Designing an antibody Fv against a bacterial DUF4911 protein

The target is a bacterial DUF4911 domain-containing protein: MATNCGTSETIKQRYRVDRSKIAFLRFIIEAYDGLAILTTLDSEAGFIELRIAPGCVRDVETILEDLEHDIMMEKVEI

The starting Fv, numbered sequentially along each chain: VH: QVQLVQSGAEVKKPGSSVKVSCKASGGSSNGLIISWVRQAPGQGLEYLGWISIEYGLKKYNEKFKGRVTITADKSTSTAYMELSSLRSEDTAVYYCAREEDDGSDDDPDFYWGQGTMVTVSS VL: DVVMTQSPLSLPVTLGQPASISCRSSQSLLFSNGNNYLYWFQQRPGQSPRRLIYKASNRTSGVPDRFSGSGSGTDFTLKISRVEAEDVGVYYCMQEYQSPDTFGQGTKLEIK

Predicted structure:
């Protein structure tokens, strides 16, 4: 049952996370077919960027809200 | 050791803006995060926000959204905090403080600049 | 925002005697990784603050061992086993559990 996530350009969101959890977070996020790709901006400071498939922002944010119970993270601006 | 040196004291009129600088010296700007905190005379500490010098990534305290702007210049390892639409209650000492993550330490350093007194009077 | 409440706000102490400062948060600061994101700072008269204790109970390097932190969840304590003249100042707790970081009102320690 494919989620119909739209066709426009990717949406970028940036986070500061517990750096020890970046690999786990990548594994979880990228396990969901085509939702998002995680790029590490700075592994030591814990800065990451999510490139979210169009229309999939709510799904990704729901996953992150669940993970926030176990991983220190916060959304950041440019 | 990274040291934080702030710009000098300022006297401002209500409605104007102030921009305080915080220069990090004696170290690398990689992973350097500068926080801004203020302290009104005889009062406690109040958090304003933070910025990554290298990447310009930042977070504001929502209480100050729209009035505070935090920026950085990587080439000079300097962070800036600008507060606009000044009121008398913005009279305070403004501090920068740093976090530095060297990649192996769960306890990043947390050191403060000397403070910058901003006085807002009519 | 997480509200941090300190008591007492004023703490007169005789030199050489112990001192104890309480900090209570409006929500638990204990994260699932086992850490309490609670910090203690000292501000001596006319100086910038400095960190004394991180993650509730860990002394910052260079802080004398007469300072200790304890507590978990919502209730935290800073203790000074034997107050010295250099300990005069204002003590703040701070939480880094939930943005924005917030501070207690401060406890002014004075020698009586």
């Amino acid at each position: 049952m494919a989620t119909n996530c739209g066709t426009s350009e990717t949406i970028k969101q940036r986070y500061r996370v517990d750096r020890s959890k970046i690999a786990f977070l990548r594994f979880i996020i990228e396990a969901y077919d085509g939702l998002a790709i995680l790029t590490t901006l700075d592994s030591e400071a814990g800065f990451i960027e999510l490139r979210i498939a169009p229309g999939c922002v709510r799904d990704v944010e729901t996953i992150l809200e669940d993970l926030e119970h176990d991983i220190m993270m916060e959304k950041v601006e440019i | 050791q990274v040291q934080l040196v702030q710009s000098g004291a300022e006297v401002k009129k209500p409605g104007s803006s102030v921009k305080v600088s915080c220069k990090a010296s004696g170290g690398s700007s990689n992973g350097l995060i500068i926080s801004w905190v203020r302290q009104a005379p005889g009062q406690g500490l109040e958090y304003l926000g933070w910025i990554s010098i290298e990447y310009g990534l930042k977070k504001y305290n929502e209480k100050f959204k729209g009035r505070v702007t935090i920026t950085a210049d990587k080439s000079t390892s300097t962070a800036y905090m600008e507060l606009s639409s000044l009121r008398s209650e913005d009279t305070a000492v403004y501090y920068c403080a740093r976090e530095e993550d060297d990649g192996s330490d769960d306890d990043p350093d947390f050191y403060w600049g000397q403070g910058t007194m901003v006085t807002v009077s009519s | 925002d997480v509200v941090m409440t300190q008591s007492p706000l004023s703490l007169p102490v005789t030199l050489g005697q112990p001192a104890s400062i309480s900090c209570r948060s409006s929500q638990s600061l204990l994260f699932s990784n086992g850490n309490n994101y609670l910090y203690w700072f000292q501000q001596r008269p006319g100086q910038s603050p400095r960190r004394l204790i991180y993650k509730a109970s860990n002394r910052t390097s260079g802080v004398p061992d007469r300072f200790s932190g304890s507590g978990s969840g919502t209730d935290f304590t800073l203790k000074i086993s034997r107050v010295e003249a250099e300990d005069v100042g204002v003590y703040y707790c701070m939480q880094e559990y939930q943005s924005p970081d917030t501070f207690g009102q401060g406890t002014k320690l004075e020698i009586k």

All structures and binding changes here come from a structure prediction model, not from measurement.

The first variant pairs heavy K58N with heavy E99H, and the result is a large predicted loss. Heavy Lys58 lay against the target's Glu77 and Ile78, sharing a backbone hydrogen bond with Glu77, while heavy Glu99 formed a salt bridge with target Arg16. The model cannot place the variant reliably, and either substitution could be responsible.

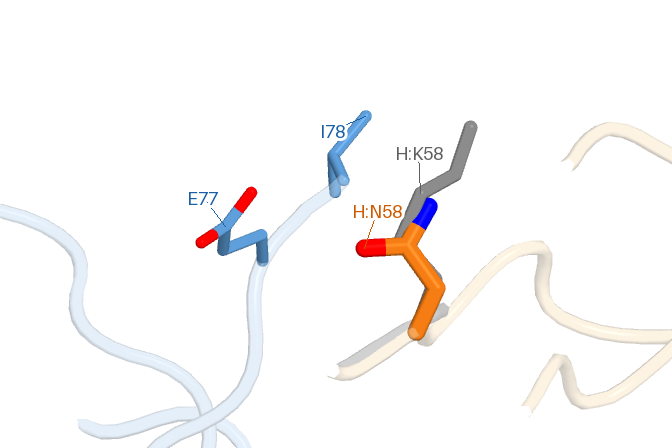
Heavy K58N laid onto the earlier pose beside target Glu77 and Ile78, with the old side chain gray, the new one orange and target residues blue. Here and below, any dashes link polar atoms that lie close in one sampled model; the text follows the consensus of the predictions, so the two can differ.

Light S32H is predicted to be very harmful. Light Ser32, in CDR-L1, hydrogen-bonded to the backbone of target His69, and with histidine no dependable complex emerges. A rigid ring may fit poorly so near that backbone.

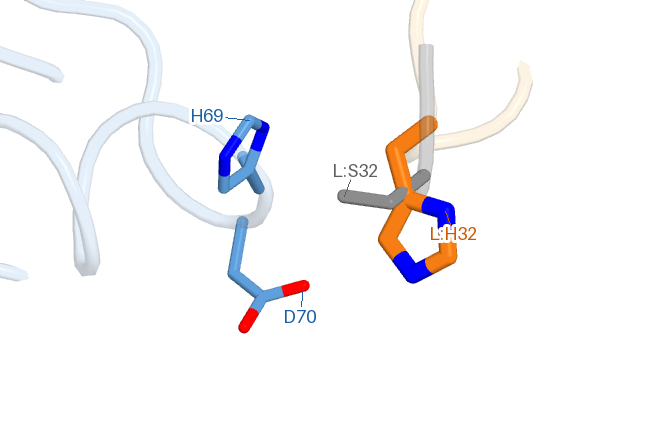
Light S32H beside target His69 and Asp70.

Combining heavy L57A with light N33D brings a large predicted loss. Heavy Leu57, in CDR-H2, nestled among the target's Arg14, Phe47, Val76 and Ile78, whereas light Asn33 had no consistent partner. The new binding mode is uncertain, but the old contacts make the leucine the likelier cause.

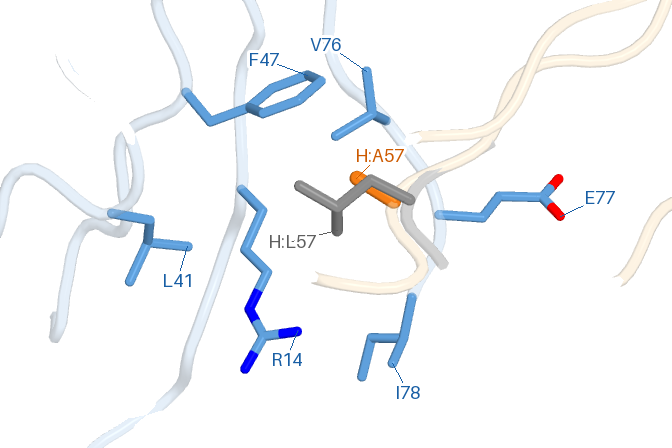
Heavy L57A among target Arg14, Phe47, Val76 and Ile78.

Heavy L57A returns alongside light D101Y, and this pair is also predicted to be very harmful. Light Asp101, in CDR-L3, had no regular contact to give up. With the leucine missing again and no trustworthy structure, the tyrosine's own effect cannot be read.

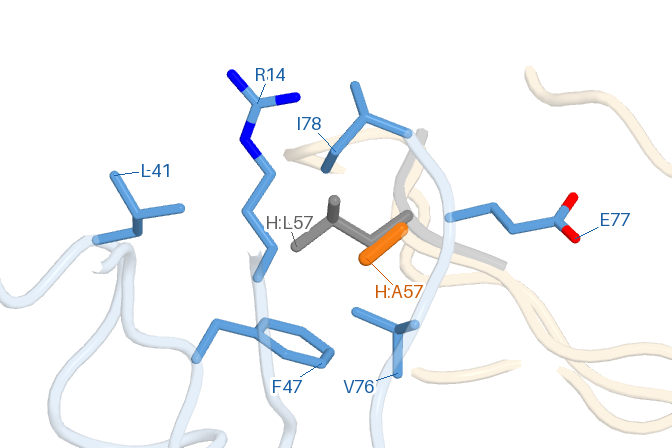
Heavy L57A near target Leu41, Phe47, Val76 and Ile78.

Light S99M, in CDR-L3, produces a large predicted loss. The serine only grazed target Glu74, and the variant has no clear placement, so the contacts do not explain the drop. There may be too little room for methionine.

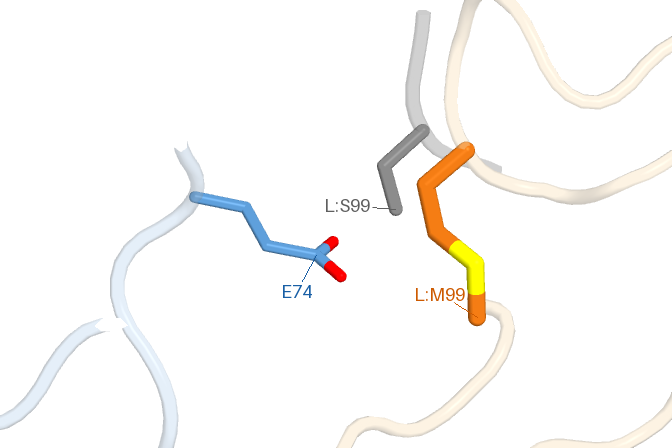
Light S99M beside target Glu74.

On its own, heavy L57A is a large predicted loss, so it needs no second substitution to unsettle the complex. Alanine's methyl group is probably too short to cover the hydrophobic patch formed by target Phe47, Val76 and Ile78.

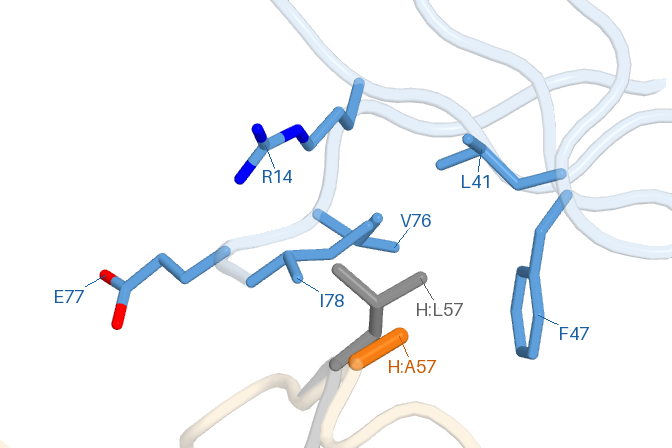
Heavy L57A facing target Phe47, Val76 and Ile78.

Light S32R is predicted to be harmless, though it brings no gain. The serine's hydrogen bond to the target backbone gives way to an arginine that rests against target His69 and Asp70 and forms a salt bridge with the latter. A flexible side chain can apparently adapt where histidine's ring cannot. The starting design remains the current lead.

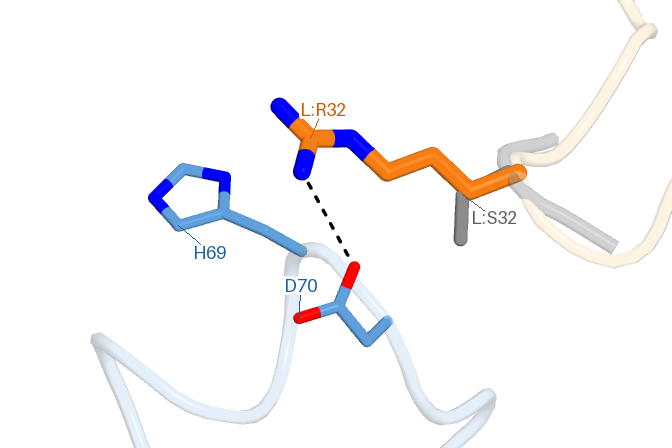
Light S32R next to target His69 and Asp70.

With heavy W50Q, in CDR-H2, the predicted loss is large. The tryptophan spanned target Arg16, Phe47 and Val76, and without it the model finds no convincing arrangement. A smaller, polar glutamine probably cannot replace that broad aromatic surface.

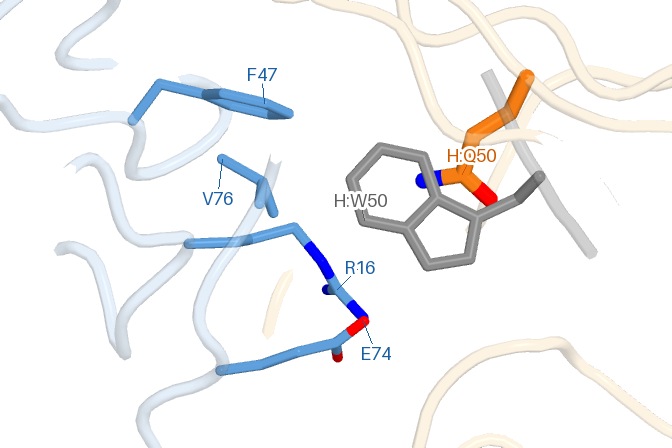
Heavy W50Q among target Arg16, Phe47 and Val76.

Light Y97T leaves predicted binding about where it was and is not kept. Tyrosine and threonine both just brush target Met72, which suggests that little depends on the ring at this CDR-L3 position.

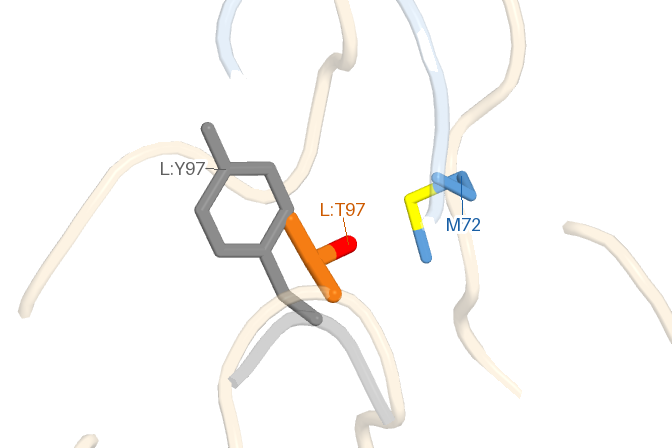
Light Y97T near target Met72.

Together, heavy S52I and light Y97L are predicted to be very harmful. Heavy Ser52, in CDR-H2, sat against target Phe47, while light Tyr97 hardly reached Met72. The variant's structure is unreliable, but since light position 97 has already tolerated a change, crowding by the branched isoleucine is the more plausible cause.

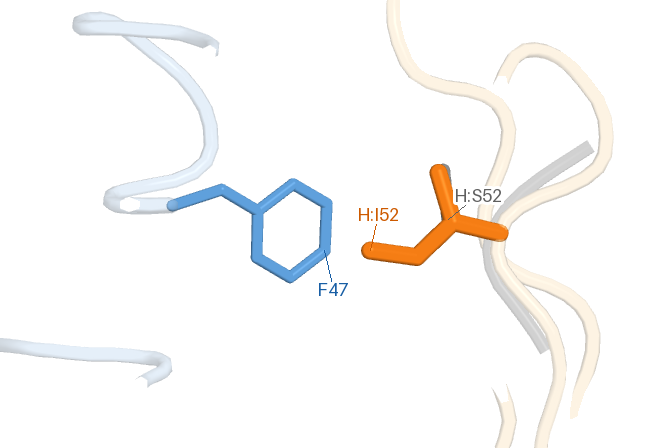
Heavy S52I laid onto the earlier pose beside target Phe47.

Heavy D102W, in CDR-H3, is predicted to be helpful and becomes the current lead. The aspartate only skimmed target Glu44. The tryptophan lies across two stretches of the target, Arg16 to Asp18 and Met72 to Glu74, so the gain probably comes from burying a large ring on a surface the aspartate left uncovered. Removing a negative charge from acidic surroundings may help too. Nearby, heavy Ile33 picks up target Ala45, the backbone of heavy Gly31 bonds to Asp42, and heavy Tyr55 shifts its packing from Phe47 to Leu41.

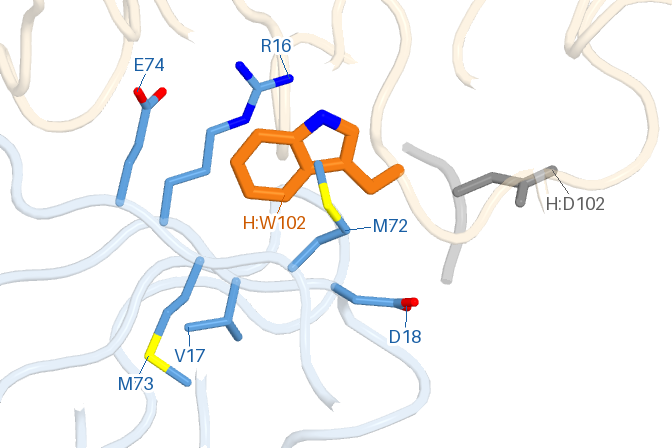
Heavy D102W, with the old binder laid onto the new pose, among target Arg16 to Asp18 and Met72 to Glu74.

One residue away, heavy D101I adds a further predicted gain. The aspartate had a salt bridge with target Arg19, and the isoleucine instead presses against Arg19 and Ala45. Heavy Trp102 also acquires a backbone hydrogen bond with Arg19, and light Ser32 bonds to target Asp70, although the heavy Gly31 bond disappears. Arginine has a nonpolar stem as well as a charged tip, and packing against it may seat the loop better than the charge pair did. The current lead now carries both CDR-H3 substitutions.

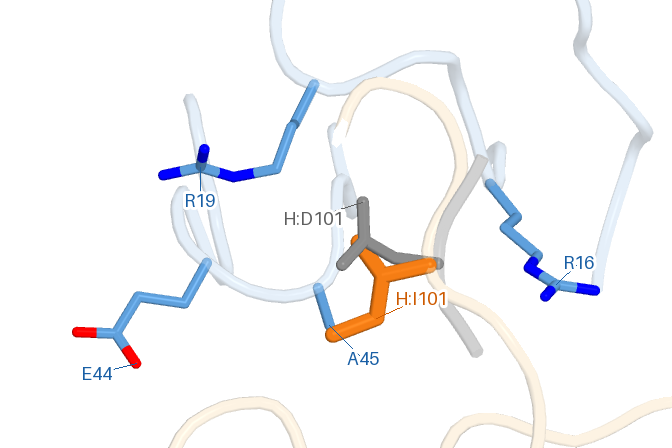
Heavy D101I beside target Arg19 and Ala45.

Light F31R makes no clear predicted difference and is set aside. The phenylalanine, in CDR-L1, covered target His69 through Met72. Arginine keeps the Met72 contact and hydrogen-bonds to the backbone of Glu68, so a polar interaction seems to make up for the lost packing.

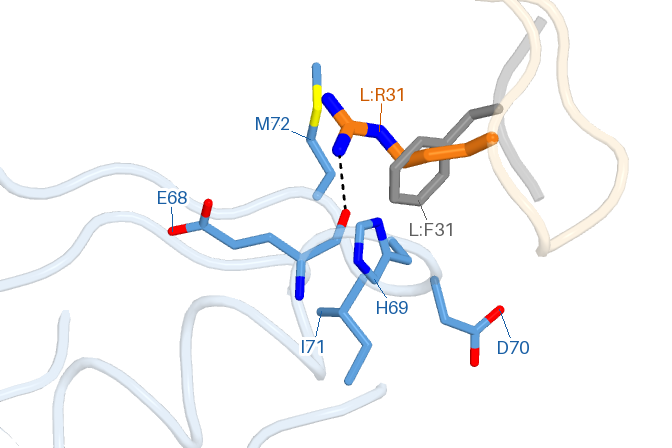
Light F31R along target Glu68 to Met72.

A variant carrying heavy S52R and heavy I101T suffers a large predicted loss. Arg52 keeps the serine's contact with target Phe47, reaches Ala45 and forms a salt bridge with Asp42, while Thr101 retains target Ala45 but lets go of Arg19. The cost could lie in that lost packing, in extra bulk at heavy position 52, or in both. Either way, a new salt bridge does not guarantee a better prediction.

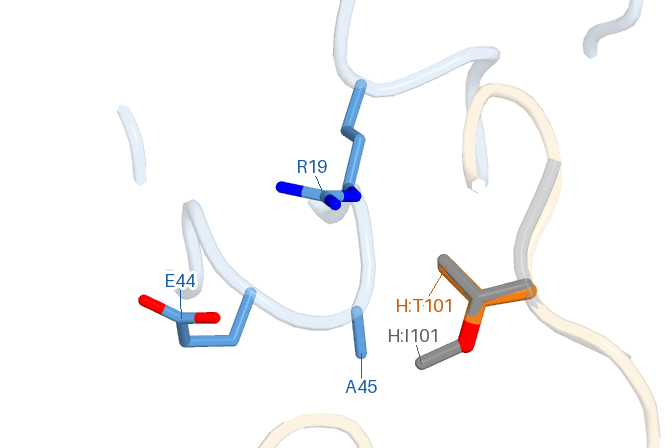
Heavy I101T near target Arg19, Glu44 and Ala45.

Heavy F110G with light D101Y is predicted to be helpful, and both join the current lead. Neither phenylalanine nor glycine at heavy position 110, in CDR-H3, has a lasting contact with the target. Light Tyr101, however, hydrogen-bonds to target Arg16, which the shorter aspartate did not engage. Light Ser99 gains a hydrogen bond to target Glu74, while light Glu96 loses its salt bridge with Arg16 and light Ser32 its bond to Asp70. The tyrosine offers the more visible explanation, but glycine could also reshape the heavy loop, and neither is tested alone. The tyrosine's earlier pairing with heavy L57A may have masked a benefit.

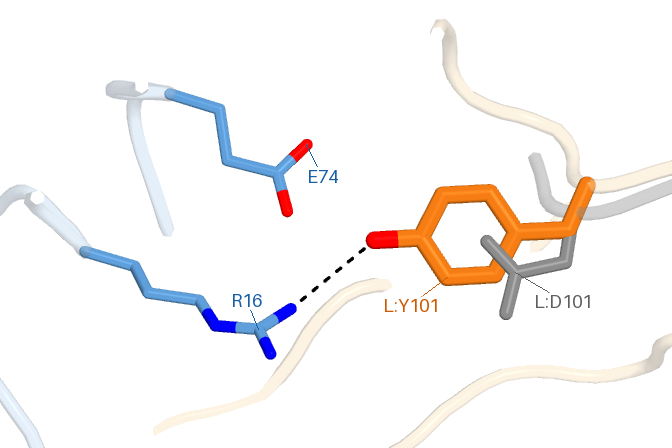
Light D101Y beside target Arg16 and Glu74.

Light Y97K is predicted to be harmless, and the current lead stands. Like the tyrosine, lysine makes only glancing contact with target Met72, as expected of a position at the rim of the interface.

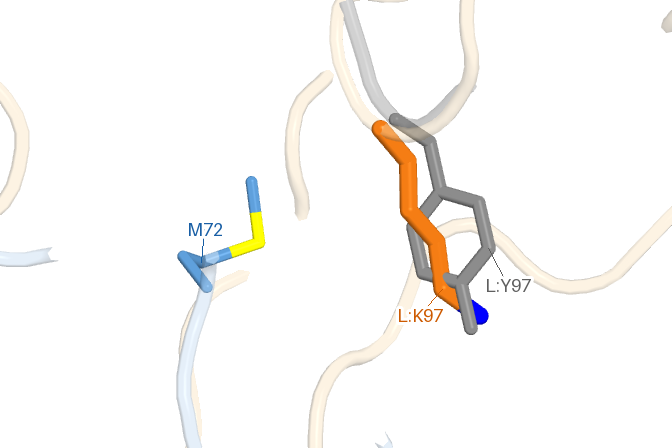
Light Y97K near target Met72.

Heavy L57P comes out as a predicted loss. Proline holds on to target Phe47 and Ile78 but gives up the leucine's contacts with Arg14 and Val76. As with alanine, a shorter side chain appears unable to span the patch.

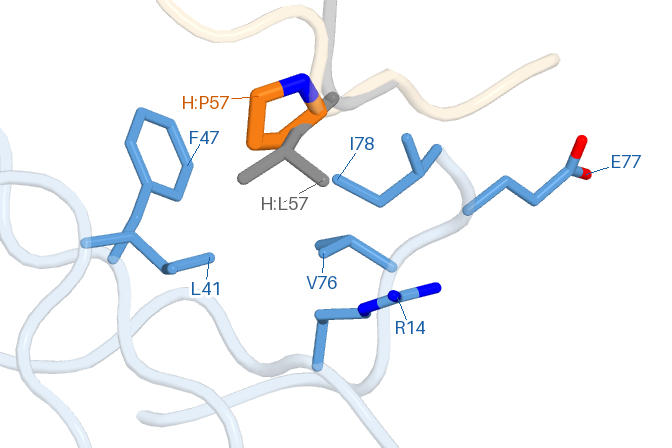
Heavy L57P among target Arg14, Phe47, Val76 and Ile78.

Changing CDR-H3 with heavy G103L and heavy S104A is predicted to be harmful. The glycine lightly touched target Asp18 to Ser20, and the leucine now leans on Val17 and Asp18, while heavy position 104 stays at the fringe of Arg19. Heavy Trp102 loses both its packing on target Asp18 and its backbone bond to Arg19. The leucine may be displacing its neighbor, though the two substitutions are not separated.

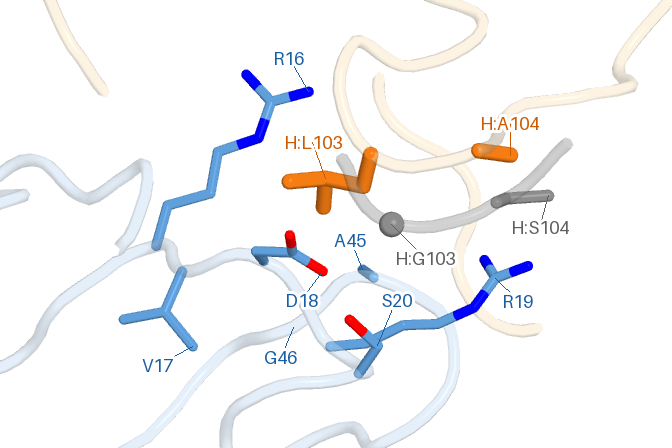
Heavy G103L and S104A beside target Val17, Asp18, Arg19 and Ser20.

The best design carries heavy D101I, D102W and F110G plus light D101Y, for a large predicted gain over the start and a confidently modelled interface: VH: QVQLVQSGAEVKKPGSSVKVSCKASGGSSNGLIISWVRQAPGQGLEYLGWISIEYGLKKYNEKFKGRVTITADKSTSTAYMELSSLRSEDTAVYYCAREEIWGSDDDPDGYWGQGTMVTVSS VL: DVVMTQSPLSLPVTLGQPASISCRSSQSLLFSNGNNYLYWFQQRPGQSPRRLIYKASNRTSGVPDRFSGSGSGTDFTLKISRVEAEDVGVYYCMQEYQSPYTFGQGTKLEIK

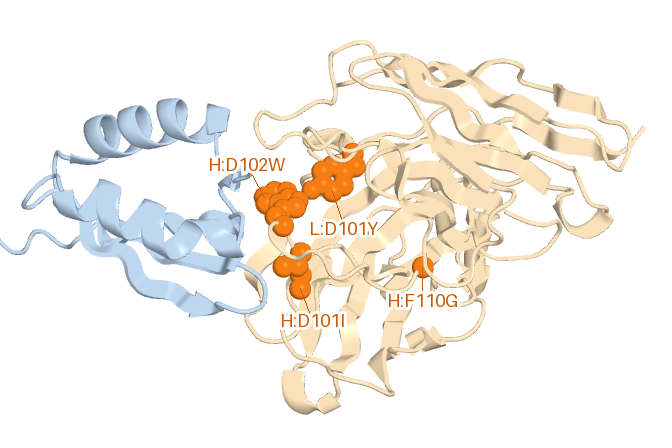
The final complex, with the target pale blue, the binder pale orange and the side chains that differ from the start as orange spheres.

The predictions favor a binder that covers the target's Phe47, Val76 and Ile78 with large hydrophobic side chains, here heavy Trp50 and Leu57. In CDR-H3 they favor a nonpolar residue at heavy 101 against target Arg19 and Ala45, and a broad aromatic at heavy 102 bridging the Arg16 and Met72 segments. A tyrosine at light 101 that reaches target Arg16 is favored too, at least with glycine at heavy 110. Light 97 tolerates threonine or lysine, and light 31 and 32 each accept arginine.

The changes to avoid are shrinking heavy 50 or 57 and placing histidine at light 32 or methionine at light 99. Paired substitutions suggest, less firmly, keeping heavy 52 and 103 small and leaving heavy Lys58 and Glu99 alone. Across these variants, well-fitted packing does more for predicted binding than an added salt bridge.